# An antibody Fv against an actinomycete NlpC/P60 family protein

A strand tyrosine, followed directly by a loop of four glycines, marks the binding site on this NlpC/P60 family protein from Actinomycetes. The binder is an antibody Fv, numbered sequentially along each chain. All structures and outcomes here are model-based predictions, untested by experiment.

Target sequence: MASPAQGTTLTRAEKVRHAYRIARNQLGDPYRYGAAGPRAFDCSGLSYYSYHRAGFWRLPRTSSRQARFARHIHRSRMRLGDLVFFYGGGGVYHVAMFAGWHNGHRIIIHSPHPGARVRRERIWTQNWFAGTLR

Starting design: VH: EVQLVESGPGLVQPSQSLSITCTVSGFDLDRFLNHWVRQSPGKGLEWLGVIFGVGDENYNAAFISRLSITKDNSKSQVFFKMNSLQPNDTAVYYCDRIDLVLRGITYWGQGTLVTVSA VL: DVLMTQSPLSLPVSLGDQASISCRSSQTLMSGHGHNPLEWYLQKPGQSPKLLIYKNPNRAYGVPDRFSGSGSGTDFTLKISRVEAEDLGVYYCFQPMYGPETFGGGTKLEIK

The two are predicted to dock like this:
Amino acid sequence: MASPAQGTTLTRAEKVRHAYRIARNQLGDPYRYGAAGPRAFDCSGLSYYSYHRAGFWRLPRTSSRQARFARHIHRSRMRLGDLVFFYGGGGVYHVAMFAGWHNGHRIIIHSPHPGARVRRERIWTQNWFAGTLR
Amino acid sequence: EVQLVESGPGLVQPSQSLSITCTVSGFDLDRFLNHWVRQSPGKGLEWLGVIFGVGDENYNAAFISRLSITKDNSKSQVFFKMNSLQPNDTAVYYCDRIDLVLRGITYWGQGTLVTVSA
Amino acid sequence: DVLMTQSPLSLPVSLGDQASISCRSSQTLMSGHGHNPLEWYLQKPGQSPKLLIYKNPNRAYGVPDRFSGSGSGTDFTLKISRVEAEDLGVYYCFQPMYGPETFGGGTKLEIK
């Protein structure tokens, strides 16, 4: 396929919002270890799937590599679809996508763990940081 | 090599503020994050807060009203300030560095004892 | 707060013994990669804590294979297959998943 015409090319910020919308469309899909869509996801599989379909085909598969790839940003600068990385002493163990605010709390969309489904919830811990592909 | 060295006042009077400086070498503060942890006989190890490479912070909710963490990248220093100290704040205070990219590697300072007099 | 309960509080051993240390969390520790983000630290006398195990059961850099983590959900175990003198000290489990992040109370590994 030829490149899109000039003036119809999405900006990086627009692509990130598109990735958010793709992730939102996965609400209710089951968690599956190692899965990256179209019907089941692990945590980084959801971000991988959503971002690849939005035009970020170089986003890596694992949460740790996604953290390396994304530009780290101050949490006050997050926009819908930006990545939220959860970590411990040994590094990143989980990734989610920022889904806005509700009652003063930051909301994420993610595929949380075995037995759960893609859902929204508020960030529940202090050990997290933001990254963007914008 | 990576090193972190905490420098604090040793002795603090009740109700006063504690200031500790963590001086780092062997890495760039704007690329890594730094935690603060303390260790006391009564409460063991307690996570206190974090400052990230880009300068945002997060705190243990029990300390958020009296704790601030800041840094100066050009001086390779992280600053820990806690207000309204009481005797049960007596502890060894540590700063650490976690590598968000290289799994399984952390570096801790050797700690600085802070005693709050009765 | 998530309570991390360790047992025993003190574990006397002879060099060469197998040692086993338990940690129980008051809430399930399960991440989006199916890992348990449970960590183990060793604090040797006069030193700061050092990471042994992360995202249970992964060994941290430079940690010998005589250390192994096991367990899932709420119940976790650190095993040392043959205790050496350099293994003596206090072991702490740690959970970074729920705020505030919390440590266990410690288990002191010491010579009989």

Initially, heavy-chain L33, F52, I98 and L100 surround that tyrosine, target Y87. Light-chain E39 hydrogen-bonds to the backbone of the glycine loop, G88 to G91, and the light-chain loops reach target Y93 and W124. Each mutant is built on, and compared with, the best design so far, called the reference.

## Light-chain H33A/M97L

With H33A/M97L in place, predicted binding rises. In CDR-L1, H33 lies against target C43 and hydrogen-bonds to S63, whereas the small alanine settles against target Y93 and H94. The backbone hydrogen bond from position 97, in CDR-L3, moves from target W124 to T125. The pose shifts, and heavy-chain R31 gains a bond to the target backbone. Either replacement could be responsible, and both enter the reference.

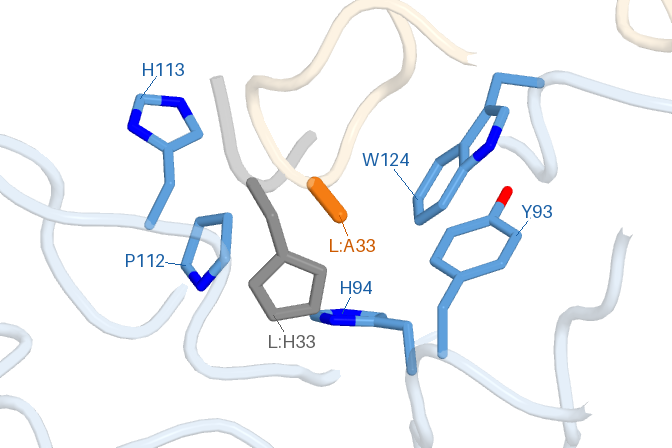
Light-chain H33A near target Y93, H94 and W124, with the old binder overlaid on the new pose, the old side chain gray, the new one orange and target residues blue. Only one of the repeated predictions is pictured each time, with dashes for its possible hydrogen bonds; the text goes by what most predictions agree on, which may be fewer bonds.

## Heavy-chain R31N with light-chain Y54P

Our model estimates that R31N/Y54P diminishes binding. R31, in CDR-H1, hydrogen-bonds to the backbone of target R68 and A70, which the shorter asparagine apparently cannot reach. Proline at framework position 54 gives up the tyrosine's packing against target G90. Either loss could matter.

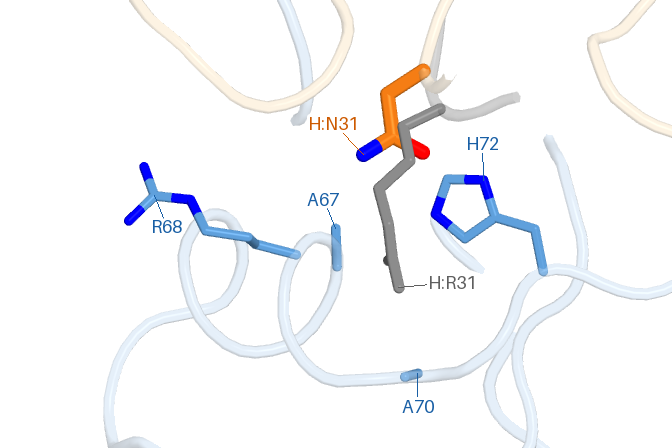
Heavy-chain R31N near target R68, A70 and H72.

## Heavy-chain L100F/V101T

The L100F/V101T mutant seems, by prediction, to bind about as strongly as the reference. In CDR-H3, phenylalanine keeps the leucine's contact with target F129 and adds H72 and V92, while threonine rests against target R68 as valine does. The ring fits without evident benefit, and the reference stands.

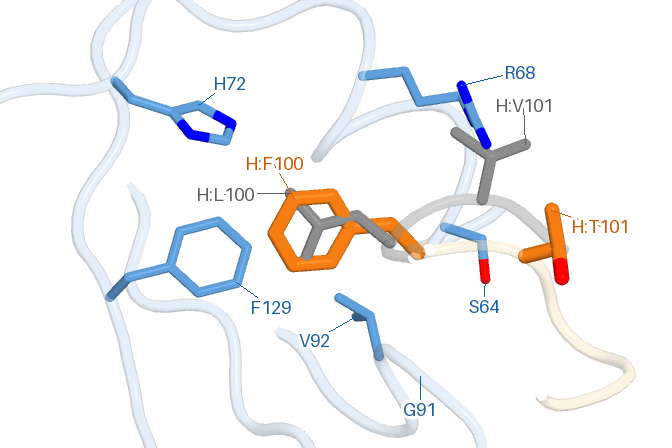
Heavy-chain L100F/V101T near target R68, H72, V92 and F129.

## Heavy-chain F52P/I98R with light-chain G34D

What F52P/I98R/G34D produces is much weaker predicted binding. Proline loses the contacts of F52, in CDR-H2, with target Y87 and F129. Arginine loses those of I98, in CDR-H3, with Y87 and only grazes G89. D34 gains a hydrogen bond to target Y93, which plausibly cannot offset stripping the nonpolar cover from Y87.

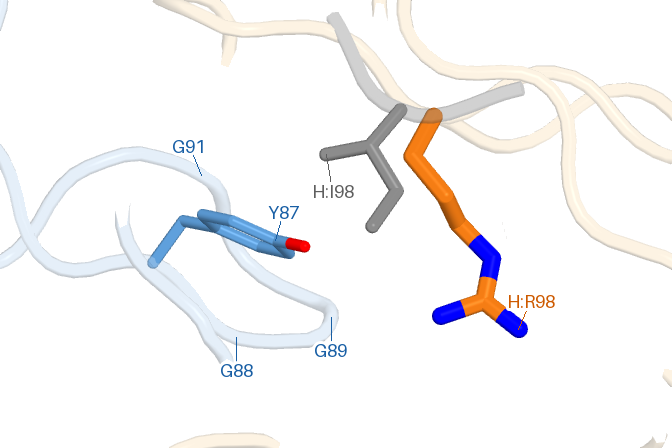
Heavy-chain I98R near target Y87, G88 and G89.

## Heavy-chain I98Q with light-chain E39H

In terms of predicted binding, I98Q/E39H is a large step backward. Glutamine still touches target Y87 and bonds to the G88 backbone, and histidine retains the glutamate's bond to the G89 backbone. These contacts do not explain the fall. Burying a polar amide or removing the carboxylate may be costly.

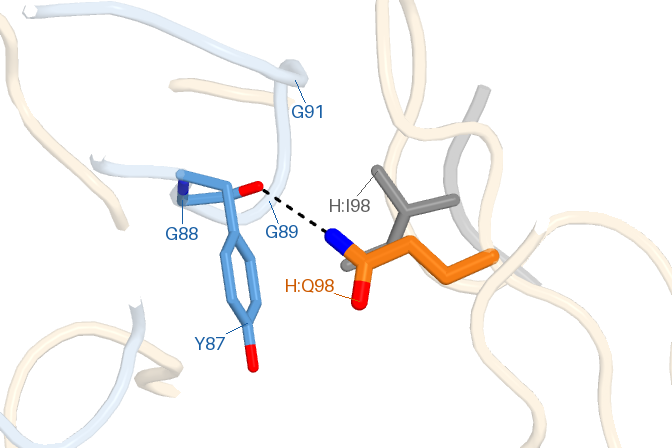
Heavy-chain I98Q near target Y87, G88 and G89.

## Heavy-chain R31G with light-chain G99D

With R31G/G99D in place, computed binding falls. Glycine has no side chain to replace the arginine's bonds to target R68 and A70. Aspartate, in CDR-L3, adds contact with target T125 and Q126, but the pair is a net loss, again consistent with a role for R31.

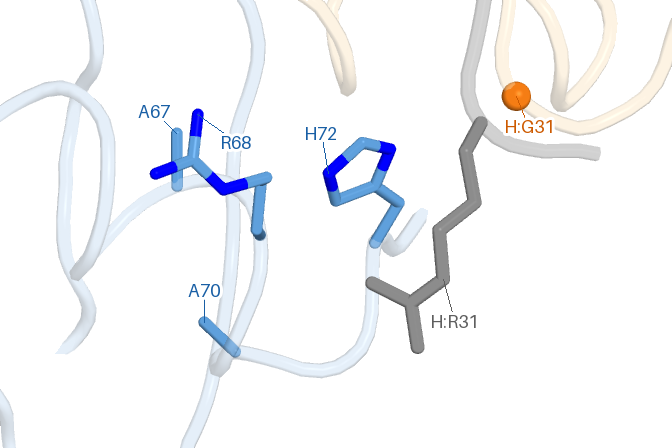
Heavy-chain R31G near target R68 and A70.

## Heavy-chain R31H/F52N

Our model estimates that R31H/F52N weakens binding. Histidine makes no lasting contact in place of the arginine's backbone bonds, while asparagine leaves target Y87 and only brushes F129. The pose also shifts. A small polar amide probably substitutes poorly for a ring among aromatic neighbours.

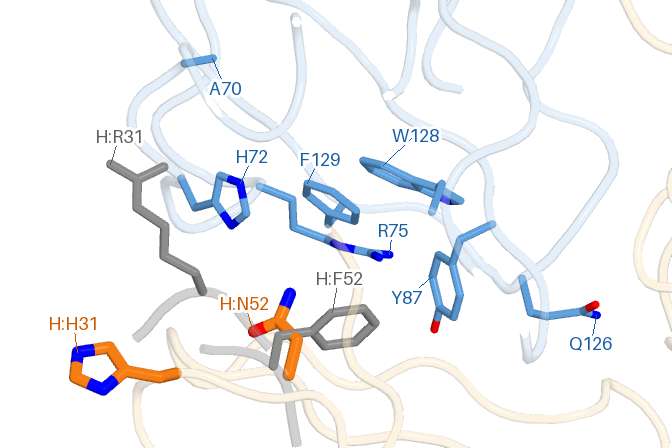
Heavy-chain R31H/F52N near target A70, Y87, W128 and F129.

## Heavy-chain L102S with light-chain G99T

The L102S/G99T mutant appears in the model to bind about as well as the reference, which is kept. Before and after, position 102 merely skirts the target's glycine loop and position 99 skirts target Q126. Heavy-chain D56 trades its salt bridge with target R75 for a hydrogen bond to H74, suggesting that the bridge is replaceable.

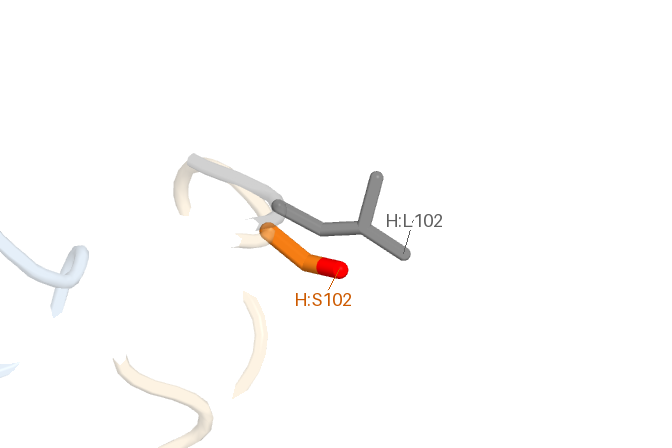
Heavy-chain L102S, with no target residue close enough to be drawn.

## Heavy-chain F52I/R103N

F52I/R103N produces far weaker modelled binding. Isoleucine still meets target Y87 and F129, and asparagine gains a hydrogen bond to target S64, which R103 only grazes from CDR-H3. The contacts leave the size of the drop unexplained. A branched side chain may fit less well than a flat ring, or the arginine may contribute through its charge.

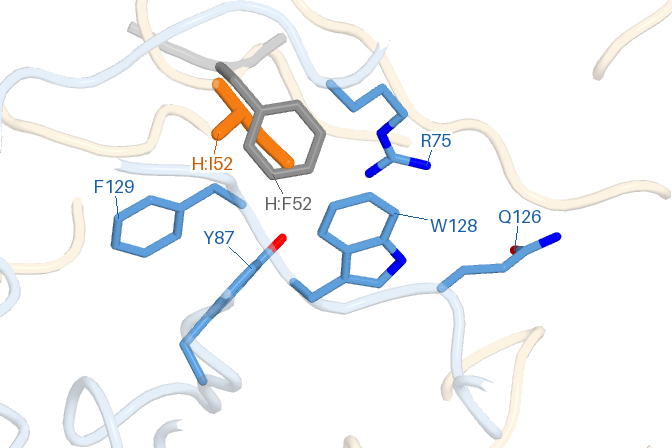
Heavy-chain F52I near target Y87, W128 and F129.

## Heavy-chain F52L/L100W with light-chain G34V

For predicted binding, F52L/L100W/G34V is a step backward. L52 keeps target F129 but loses Y87, and V34 loses the glycine's faint contact with target H113. W100 reaches target H72, V92 and F129, as the tolerated phenylalanine does. Suspicion therefore falls on F52L, although the other replacements cannot be excluded.

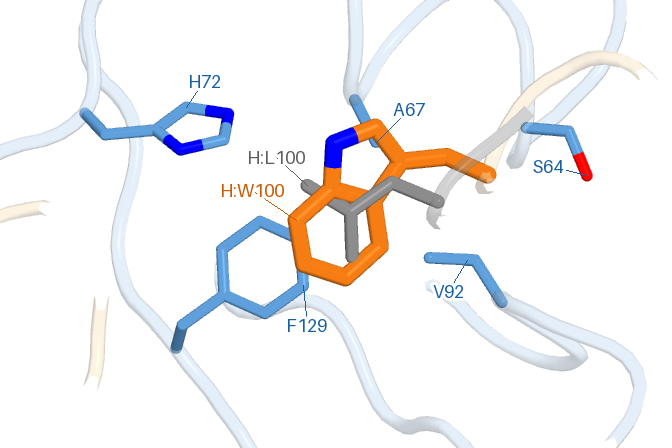
Heavy-chain L100W near target H72, V92 and F129.

## Heavy-chain G104V with light-chain E39R

With G104V/E39R in place, predicted binding falls sharply. Both holds on the target's glycine loop disappear: the backbone-to-backbone bond from G104 to G90, and the bond from E39 to G89. Valine may be unable to adopt the glycine's conformation, and arginine cannot accept a hydrogen bond as glutamate does.

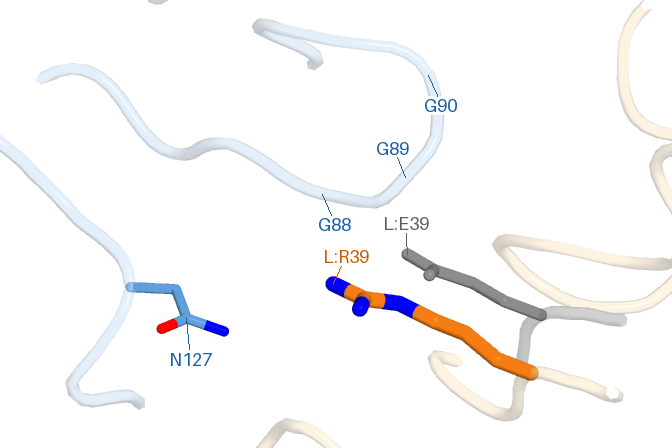
Light-chain E39R near target G88, G89, G90 and N127.

## Heavy-chain L33Y/L102F

Our model estimates that L33Y/L102F greatly diminishes binding. In CDR-H1, tyrosine abandons the leucine's contact with target Y87 for F129 and a hydrogen bond to H72. F102 finds no stable partner. The pose shifts and heavy-chain R31 loses its bond to target R68, suggesting that the added bulk displaces the Fv.

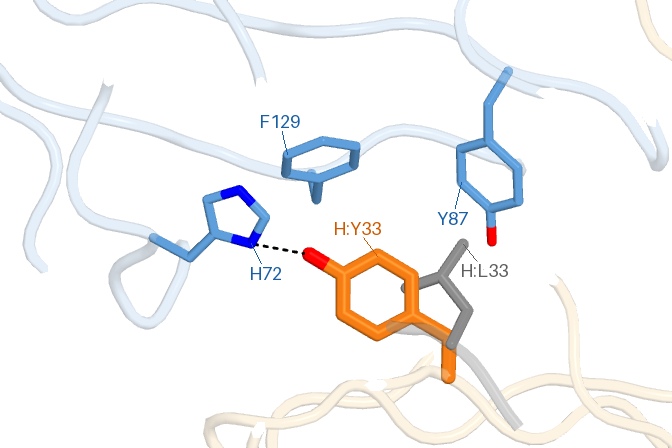
Heavy-chain L33Y near target H72, Y87 and F129.

## Heavy-chain V54A with light-chain G32P

The V54A/G32P mutant is predicted to bind more strongly than the reference. Alanine, in CDR-H2, keeps target H72 and I73 but releases H74. Where G32 only skims the target, proline packs against W124 and its backbone bonds to R119. Light-chain A33 also trades target Y93 for W124. Proline may stiffen CDR-L1 in a useful shape, though its effect is not isolated. Both replacements are carried forward.

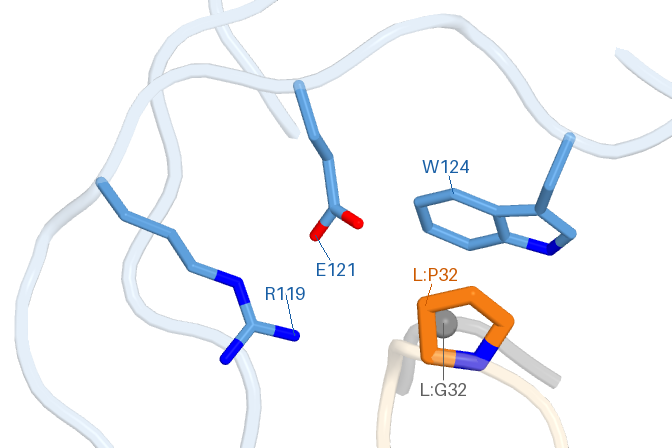
Light-chain G32P near target R119, E121 and W124.

## Heavy-chain R103S with light-chain A33Q

What R103S/A33Q produces is much weaker computed binding. Glutamine keeps target H94 but loses the alanine's contact with W124, perhaps because this niche suits a small nonpolar group. Serine, like R103, only grazes the target. Both mutants lacking R103 fare very poorly, however, so the arginine may matter more than its contacts suggest.

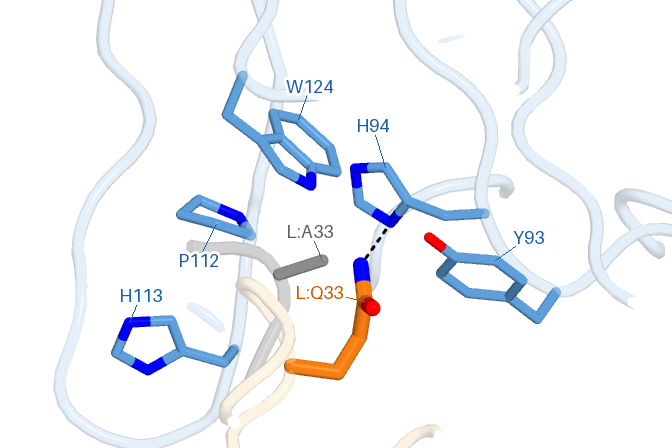
Light-chain A33Q near target Y93, H94 and W124.

## Light-chain M30L/P37M/P96V

In terms of predicted binding, M30L/P37M/P96V is an improvement. Position 30 makes no lasting contact as either residue, and V96 preserves the proline's backbone bond to target N127. The clearest change is in CDR-L1, where the longer methionine packs against target Y93, which P37 hardly reaches. That packing is a plausible but unisolated cause, and all three replacements join the reference.

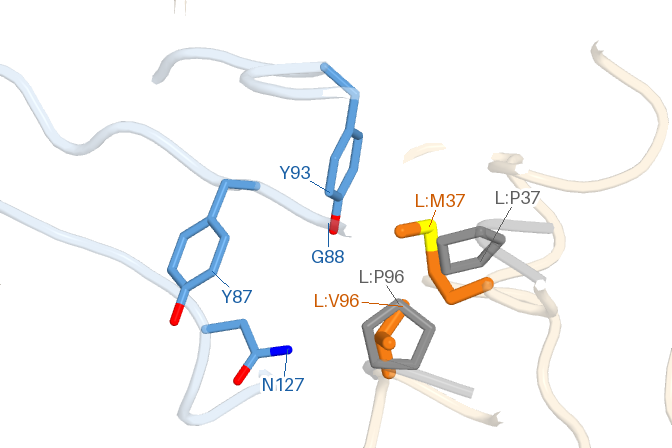
Light-chain P37M/P96V near target Y87, G88, Y93 and N127.

## Heavy-chain G53P/I98L

With G53P/I98L in place, predicted binding stays level, and the reference is unchanged. Proline adds a contact with target H72 that glycine lacks. Leucine covers target Y87 and G89 as isoleucine does, which suggests that aliphatic character matters more here than branching.

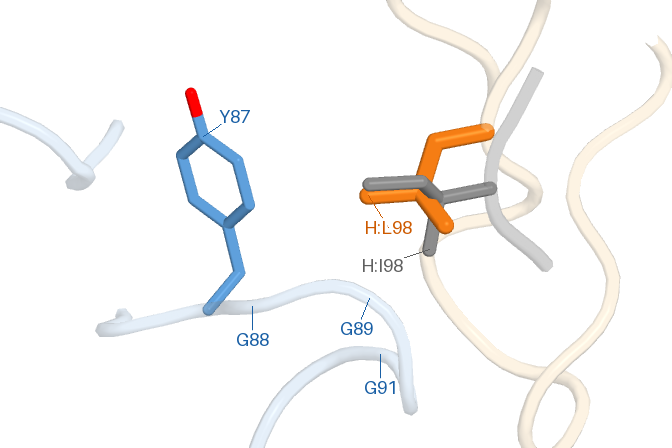
Heavy-chain I98L near target Y87, G88 and G89.

## Heavy-chain L33V/L100F with light-chain G34R

Our model estimates that L33V/L100F/G34R leaves binding about the same. V33 preserves contact with target Y87 and F129, F100 again adds target H72, and R34 rests against target H113, which glycine scarcely meets. The extra contacts bring no evident gain, and the replacements are not kept.

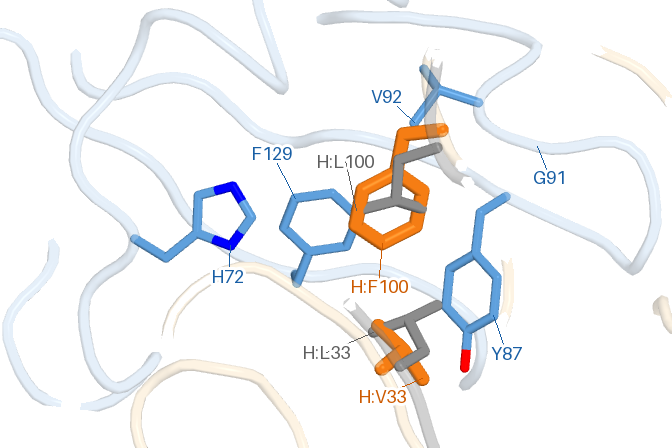
Heavy-chain L33V/L100F near target H72, Y87, V92 and F129.

## What the target asks of a binder

The best design carries heavy-chain V54A and light-chain M30L/G32P/H33A/P37M/P96V/M97L. It is predicted to bind far better than the starting design, with a confidently modelled interface.

Final design: VH: EVQLVESGPGLVQPSQSLSITCTVSGFDLDRFLNHWVRQSPGKGLEWLGVIFGAGDENYNAAFISRLSITKDNSKSQVFFKMNSLQPNDTAVYYCDRIDLVLRGITYWGQGTLVTVSA VL: DVLMTQSPLSLPVSLGDQASISCRSSQTLLSPAGHNMLEWYLQKPGQSPKLLIYKNPNRAYGVPDRFSGSGSGTDFTLKISRVEAEDLGVYYCFQVLYGPETFGGGTKLEIK

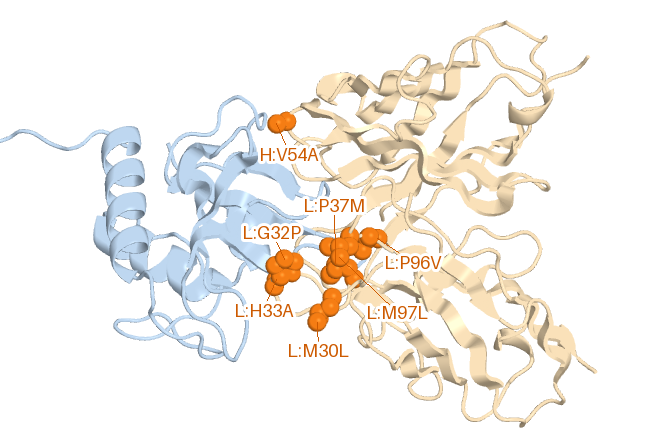
The final complex, with the target pale blue, the binder pale orange and side chains that differ from the start as orange spheres.

Every mutant combines replacements, so preferences at single positions are inferences. Around target Y87 and F129, the predictions favor a nonpolar heavy-chain cluster: phenylalanine at 52, leucine or valine at 33, isoleucine or leucine at 98, and leucine or phenylalanine at 100. They favor hydrogen bonds to the target backbone from heavy-chain R31 and G104 and light-chain E39, and they support keeping heavy-chain R103. On the light chain, they favor compact P32 and A33 against target W124, M37 against Y93, and CDR-L3 backbone bonds to T125 and N127.

The predictions argue against polar or charged residues at heavy-chain 98, loss of the ring at heavy-chain 52, added bulk at heavy-chain 33 or 104, basic residues at light-chain 39, and large polar side chains at light-chain 33. Extra contacts at the margins do not by themselves improve predicted binding.